Binder design against a Woesebacteria ribonuclease

The target is a ribonuclease from Candidatus Woesebacteria, possibly one domain of the full protein, and the binder is an 80-residue helical minibinder.

Target sequence: MAGVDEVGRGCFAGPVVAGCVVFKHHFRIMGKIRIDDSKKLTPRQRVKTNLWLKENVLAWGIGEASVSLINRIGMGKATKVAFRRAIKGVNKKLDFLLIDAFYIPYVRGLKRKNQRAIVDGDEKSLTIAAASIIAKVYRDSLMRKLSIKHPKYGWEKNKGYGTKEHLGALRKYGLTRHHRKQFVATYFKKISSSQAQLSA

Starting binder: MTFEEFLEKFDALLAKAENEPELFIEDLADLVVEYVFTPDEKEEAKDHIRAAVKGYREAGLLDEETYEQFQMLKQEIQEM

Predicted starting complex, target first:
């Protein structure tokens, strides 16, 4: 049984990243390792847990969907691509998948009956929670690397999410090639429409 | 990549999958997202998918869900 989860779906910049984790039979947590929703862990806890998971789980995989892909096909389809890539990265045939909230098509051997959507799955399933942790550590590292070349957007801290700092930088400096153009455009259209209503 | 190279990869994936349409569509879905189609190329790619689906169906290798996945993929190509 495998679990999958993604990170970065709500960001204005950077890829969406998925993790996939398969636990061993008789899986046992040793020491002071916390497997929980990645957002509930500190950055130090996430890094420590990520290293432990990669050494102790049966298999794991990571999948990215690039900003270019997100811009071309939309977030929903791009997220499913990231999931499929994470599942393929496990390099094992999977017979059952736990996932947070939707169905993943085009995966060999994983029909609808072999996938279980779990609302709040990262809180209710150790495999989904483990997947969230490896995806988060991976994506945070990517965003730190991008911030070196684009320091004005605060990506080292905000990881591409729409904080006041990030949105302020967008107004002042504009888009980079790492920005999800439709997300940014949709946000600024909402602001423009609200202002137009007040002026009418 | 060129559209001729896309079709060469398409044919290679079809041959690699042999009688396993689930493997074919898994690999094909990954290939499709990496190519930027012109409108004429979208129609041609969908025709190639229809031909592969016809072959699998005539061989009795498609269940309803896998058939629906090929229809979904053709629609995704159209929407690109």
């Amino acid at each position: 049984m495998a679990g999958v989860d993604e990170v970065g779906r709500g960001c204005f910049a950077g890829p969406v990243v998925a993790g996939c984790v398969v636990f061993k039979h008789h899986f046992r947590i040793m020491g002071k390792i916390r497997i929980d929703d990645s957002k509930k862990l500190t950055p130090r806890q996430r890094v420590k847990t990520n290293l432990w998971l990669k050494e102790n789980v049966l298999a794991w995989g990571i999948g990215e969907a690039s900003v270019s892909l997100i811009n071309r096909i939309g977030m929903g389809k791009a997220t499913k691509v990231a999931f499929r890539r994470a599942i393929k990265g496990v390099n094992k045939k999977l017979d059952f998948l736990l996932i947070d909230a939707f169905y993943i098509p085009y995966v060999r051997g994983l029909k609808r009956k072999n996938q279980r959507a779990i609302v709040d799955g990262d809180e209710k399933s150790l495999t989904i929670a483990a997947a969230s942790i490896i995806a988060k550590v991976y994506r945070d590292s990517l965003m730190r690397k991008l911030s070196i070349k684009h320091p004005k957007y605060g990506w080292e801290k905000n990881k591409g999410y729409g904080t006041k700092e990030h949105l302020g930088a967008l107004r002042k400096y504009g888009l980079t090639r790492h920005h999800r153009k439709q997300f940014v455009a949709t946000y600024f259209k909402k602001i423009s429409s609200s202002q137009a209503q007040l002026s009418a | 990549m060129t559209f001729e190279e896309f079709l060469e990869k398409f044919d290679a994936l079809l041959a690699k999958a042999e009688n396993e349409p689930e493997l074919f569509i898994e690999d094909l879905a990954d290939l499709v997202v990496e190519y930027v189609f012109t409108p004429d190329e979208k129609e041609e790619a969908k025709d190639h998918i229809r031909a592969a689906v016809k072959g699998y169906r005539e061989a009795g290798l498609l269940d309803e869900e896998t058939y629906e996945q090929f229809q979904m993929l053709k629609q995704e190509i159209q929407e690109m």

The site combines helical target residues, including R72, K77, V81 and R85, with a loop bearing Y103, P105, Y106, R108 and K111. The binder meets it mainly through its second and fourth helices. All structures and binding effects described here are computed, not measured. Each mutant is made from the working design, the best so far, and compared with it. Mutated positions are always the binder's.

1. Changing I to L at position 25, D to Q at 30 and E to Y at 76 is predicted to be severely damaging. In the starting binder, I25 and E76 rest against target Y106, E76 also hydrogen bonds to it, and D30 forms salt bridges with target R85 and K88. The mutant has no reliable pose. Removing acids from beside a basic surface is a plausible cause, but the mutations cannot be separated.

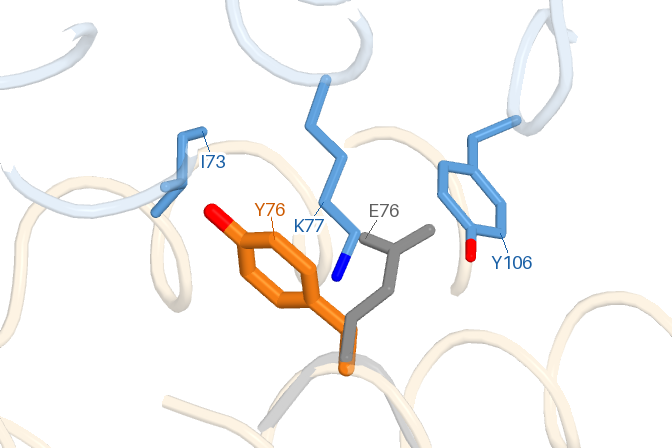
E to Y at position 76, overlaid on the earlier pose near target I73, K77 and Y106, with the old side chain gray, the new orange and the target blue. Dashes in these pictures mark polar contacts in a single prediction; the description keeps to bonds found in a majority of the models.

2. With E to D at position 20, the mutant ranks better and becomes the working design. This loop residue forms a salt bridge with target R108 both before and after. The shorter acid may hold that pairing with less flexibility, though the contacts show no difference.

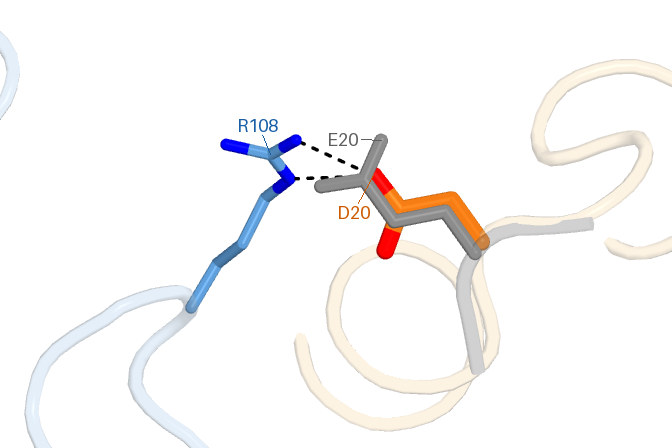
E to D at position 20, with target R108.

3. L to Q at position 23, in helix 2, leaves predicted binding essentially unchanged and is not kept. Glutamine lies against target R108 as leucine does, so a polar side chain seems acceptable here. Nearby, binder E26 stops packing on R108, and binder D30 trades target R85 for K88.

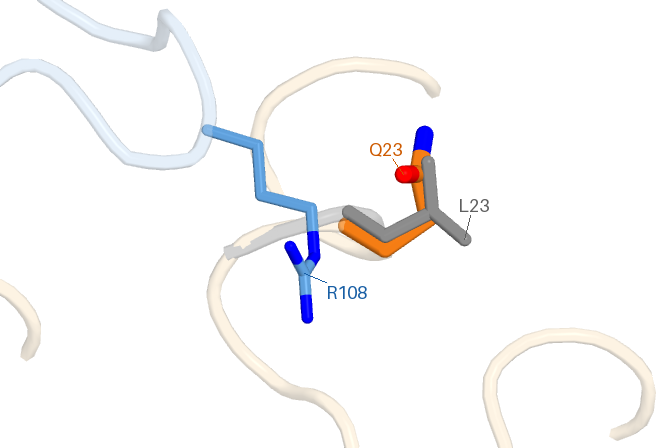
L to Q at position 23, with target R108.

4. E to K at position 76, in helix 4, is predicted to destabilize the complex greatly. The glutamate hydrogen bonds to target Y106 and packs against it, whereas the lysine mutant cannot be placed with confidence. Target K77 and R84 are close, so charge repulsion is a likely reason.

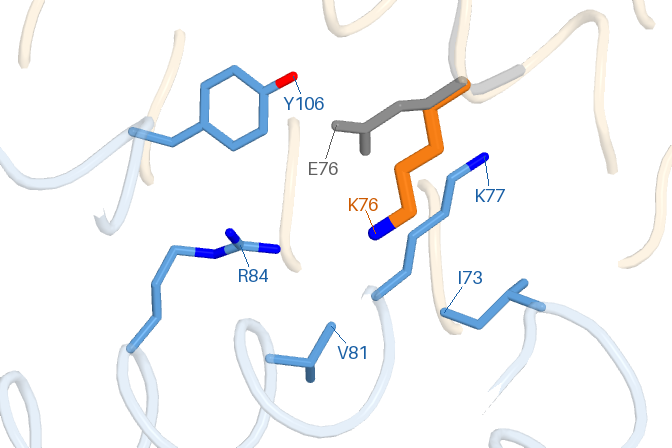
E to K at position 76, overlaid on the earlier pose near target K77, R84 and Y106.

5. The mutant with E to Y at position 22, A to V at 29 and E to W at 76 ranks far worse. Binder E22 normally pairs with target K111 and hydrogen bonds to the G109 backbone, while A29 and E76 touch target Y106. No dependable pose remains. Lost charge or crowding around Y106 could each be responsible.

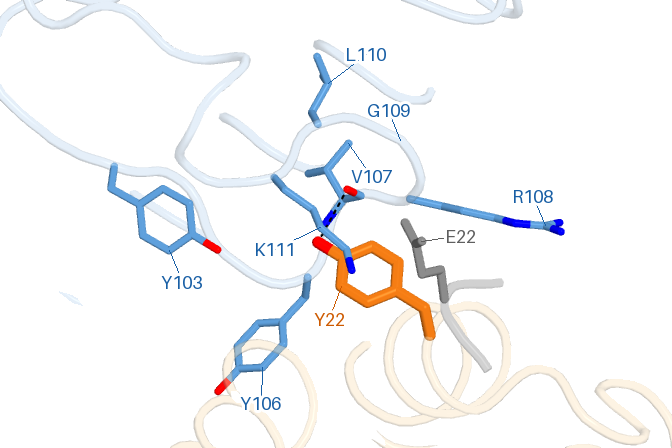
E to Y at position 22, with target R108, G109 and K111.

6. E to D at position 65, in helix 4, is predicted to be harmful. The glutamate hydrogen bonds to target Y103 and the R112 backbone, and packs against K111 and R112. Aspartate keeps only the K111 contact, although binder Q69 gains a hydrogen bond to the target Y106 backbone. With charge unchanged, the likely shortfall is reach.

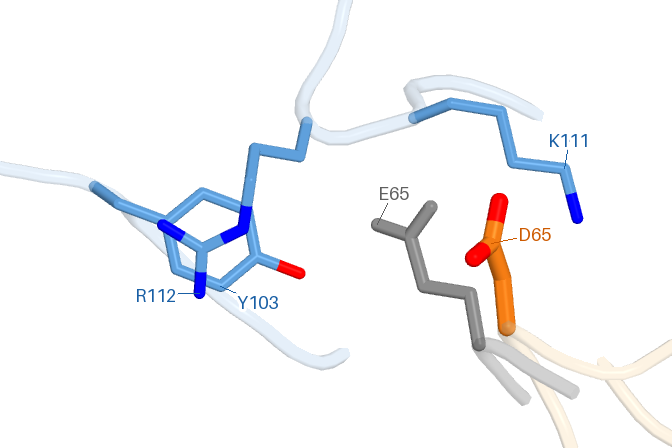
E to D at position 65, with target Y103, K111 and R112.

7. Predicted binding is improved by D to E at position 30, K to E at 54 and Q to E at 69, and all three enter the working design. Position 30 keeps its salt bridge with target R85. Position 69 keeps its hydrogen bond to Y103 and its packing on Y106, and adds contact with P105 and a hydrogen bond to the Y106 backbone. Position 54, in helix 3, stays off the target. The added negative charge may suit this basic site, but this mutant isolates no single cause.

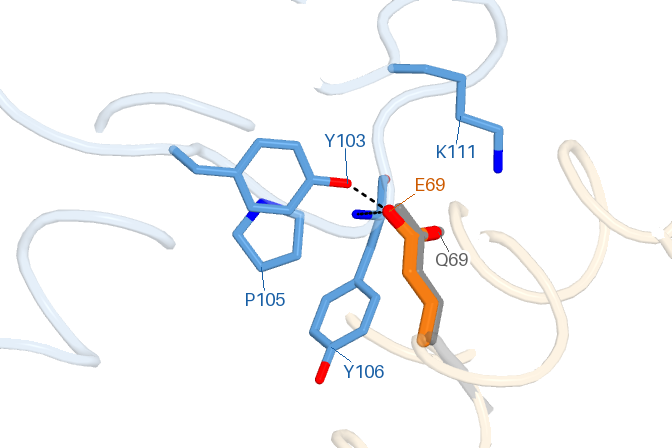
Q to E at position 69, with target Y103, P105, Y106 and K111.

8. Combining D to Y at position 20, E to D at 30 and E to W at 69 reduces predicted binding. Y20 loses the salt bridge with target R108, and the acid at 30 switches from R85 to K88. W69 extends its packing to target V107 and K111 and still hydrogen bonds to Y103, but no longer to the Y106 backbone. Broader packing apparently does not offset the other changes.

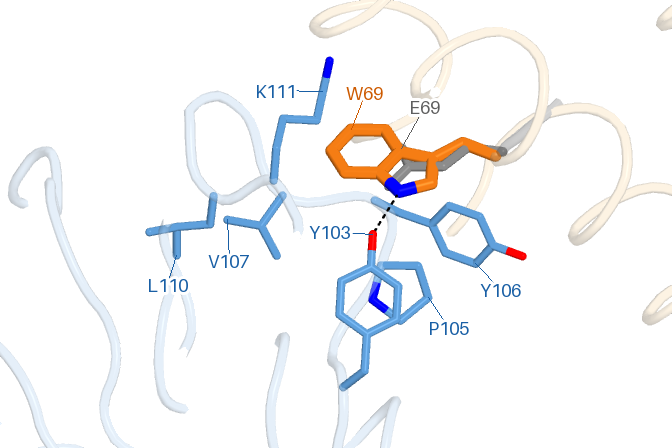
E to W at position 69, with target Y103, P105, Y106, V107 and K111.

9. D to L at position 20, E to Q at 34 and E to R at 76 are together predicted to be highly damaging. They remove the acids that engage target R108, R85 and Y106, respectively, and the modelled pose becomes uncertain. Arginine at 76 may meet the repulsion suspected for lysine, though the other mutations could contribute.

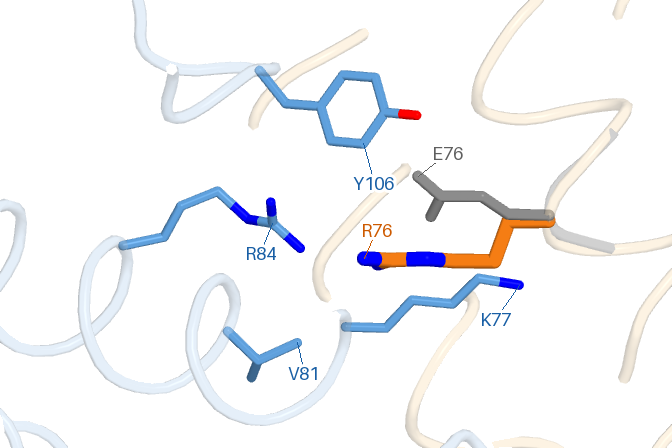
E to R at position 76, overlaid on the earlier pose near target K77, R84 and Y106.

10. On its own, E to D at position 30 ranks worse. Either acid bridges to target R85, and the only contact lost is a distant one, between binder E65 and target R112. Glutamate may reach R85 more comfortably, but the contacts do not establish this. The result suggests that E30 contributes to the gain in mutant 7.

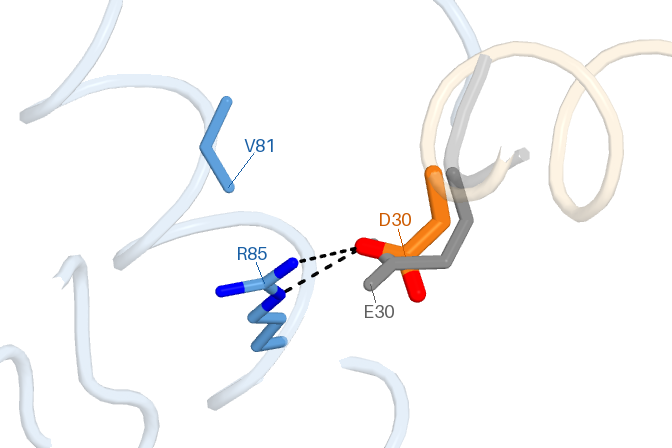
E to D at position 30, with target V81 and R85.

11. F to L at position 6, E to K at 18 and E to D at 76 are jointly predicted to be advantageous, and all are carried forward. Positions 6 and 18 make no lasting target contact. D76 gives up packing on target Y106 but keeps the hydrogen bond and gains a salt bridge with K77. The backbone of binder M72 now also bonds to Y106, while binder M80 slips away from target I73. The new salt bridge is an appealing explanation, though D76 is not tested alone.

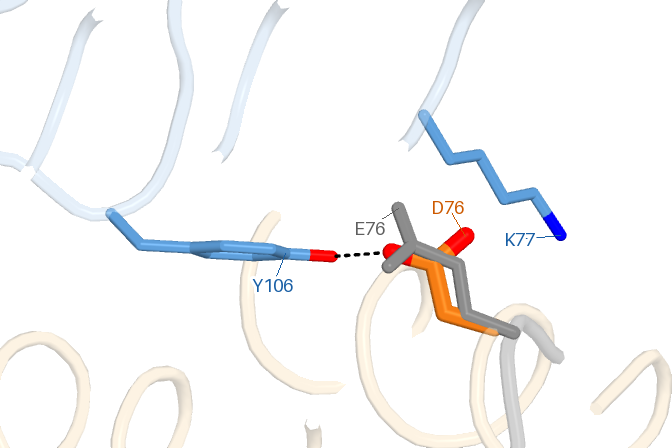
E to D at position 76, with target K77 and Y106.

12. Predicted binding is sharply reduced with E to S at position 30, L to A at 73 and M to Q at 80, and no trustworthy pose emerges. Serine cannot replace the salt bridge with target R85, and alanine offers far less surface to target Y106 than leucine. M80 only grazes target I73, so the first two mutations seem likelier causes.

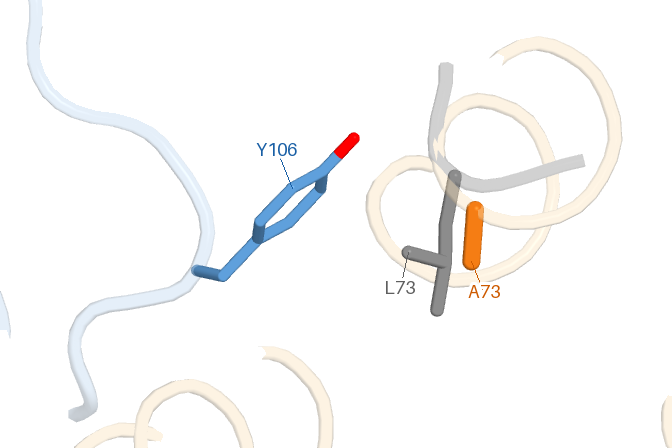
L to A at position 73, overlaid on the earlier pose near target Y106.

13. I to L at position 25, E to D at 34 and E to Q at 69 are predicted to be tolerated, with no clear gain, and are not adopted. L25 still packs on target Y106. D34 keeps the salt bridge with R85 but loses the one with R72. Q69 retains the hydrogen bonds to Y103 and the Y106 backbone while losing contact with P105. Charge at 69 therefore seems dispensable in this combination.

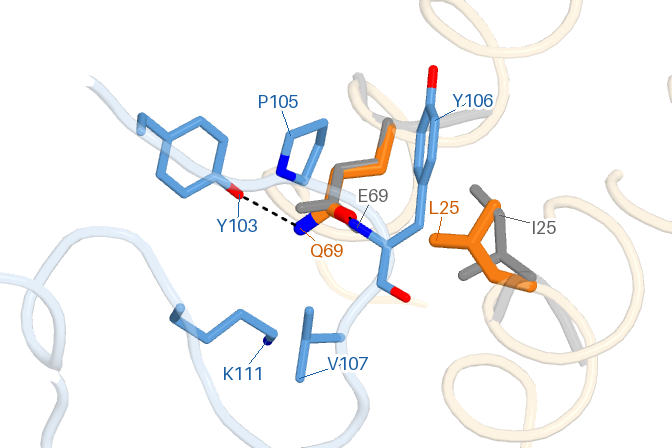
E to Q at position 69 and I to L at 25, with target Y103, P105 and Y106.

14. A mutant carrying D to E at position 20, L to F at 23 and E to I at 69 ranks much worse and lacks a credible pose. The first two alter the contacts with target R108, reversing an earlier gain and adding bulk. Isoleucine's side chain cannot hydrogen bond to target Y103 as E, Q and W do, which may matter, although the blame cannot be assigned.

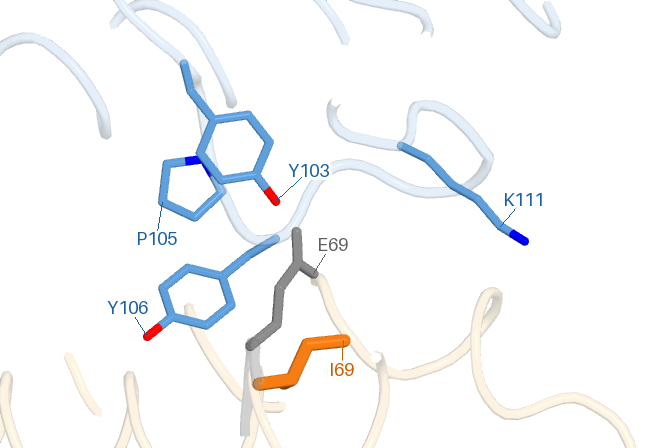
E to I at position 69, with target Y103, P105, Y106 and K111.

15. Together, I to L at position 25, E to D at 30 and E to Q at 69 are predicted to be harmful. L25 and Q69 make the same contacts as in mutant 13, D30 still pairs with target R85, and binder V33 loses its packing on target L69. Since D30 ranks worse alone, it is the likeliest cause.

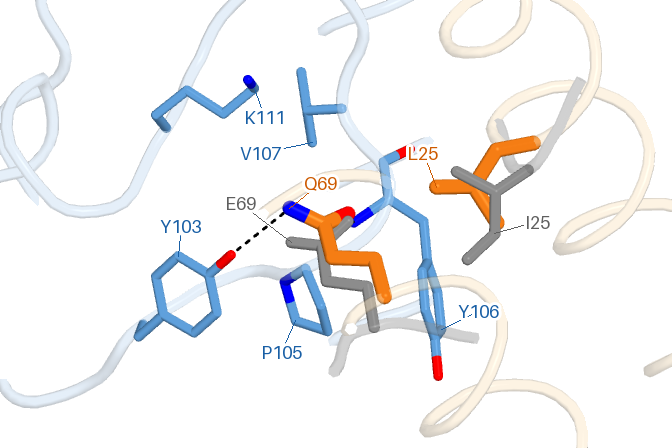
I to L at position 25 and E to Q at 69, with target Y103, P105 and Y106.

16. D to Y at position 63, E to Q at 65 and L to T at 73 are predicted to destabilize the complex severely, leaving its arrangement uncertain. In the working design, D63 just brushes target K111, E65 contacts K111 and the R112 backbone, and L73 lies against Y106. Less negative charge near K111 and less hydrophobic cover for Y106 may both count.

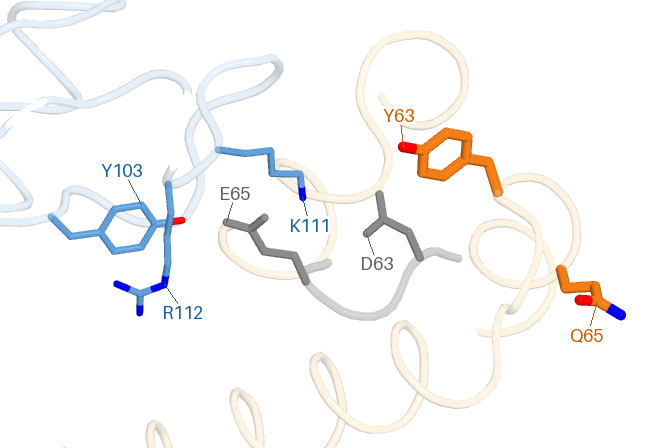
E to Q at position 65 and D to Y at 63, overlaid on the earlier pose near target Y103, K111 and R112.

17. I to W at position 25 ranks far worse. Tryptophan still packs on target Y106, so the contacts do not explain the drop. Because leucine is tolerated in mutant 13, the large ring may simply be too bulky for this part of helix 2.

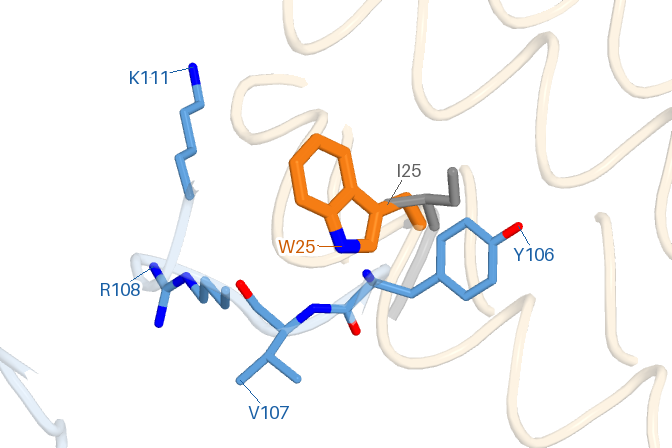
I to W at position 25, with target Y106, V107, R108 and K111.

The best design overall is mutant 11, which ranks far better than the start and has a confidently predicted interface. It carries L6, K18, D20, E30, E54, E69 and D76.

Final binder: MTFEELLEKFDALLAKAKNDPELFIEDLAELVVEYVFTPDEKEEAKDHIRAAVEGYREAGLLDEETYEEFQMLKQDIQEM

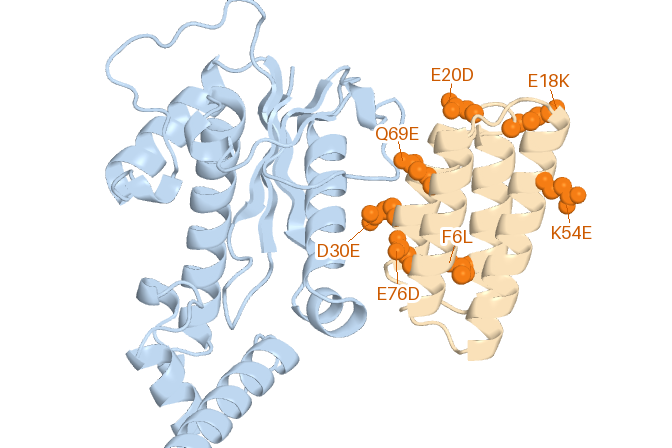
The final complex, with the target pale blue, the binder pale orange and the side chains that differ from the start as orange spheres.

The predictions favor a binder that encloses target Y106 and meets the surrounding basic residues with acids. Binder I25, A29, M72 and L73 supply the packing on Y106, with a medium aliphatic side chain preferred at 25. Position 69 appears to suit a hydrogen-bonding side chain, E or Q, facing target Y103 and the Y106 backbone.

Acid length matters. The predictions prefer D at 20 for target R108, E at 30 for R85, and E at 65 for the loop around K111 and R112. Position 76, between target Y106 and K77, favors an acid, with D in the best design. Binder E22, E26, D27, E34 and E79 provide further salt bridges, though none is tested alone.

The predictions argue against lysine at 76, tryptophan at 25 and aspartate at 30 or 65. Arginine or aromatics at 76, smaller residues at 73 and isoleucine at 69 also look unfavorable, but that evidence comes only from combined mutations.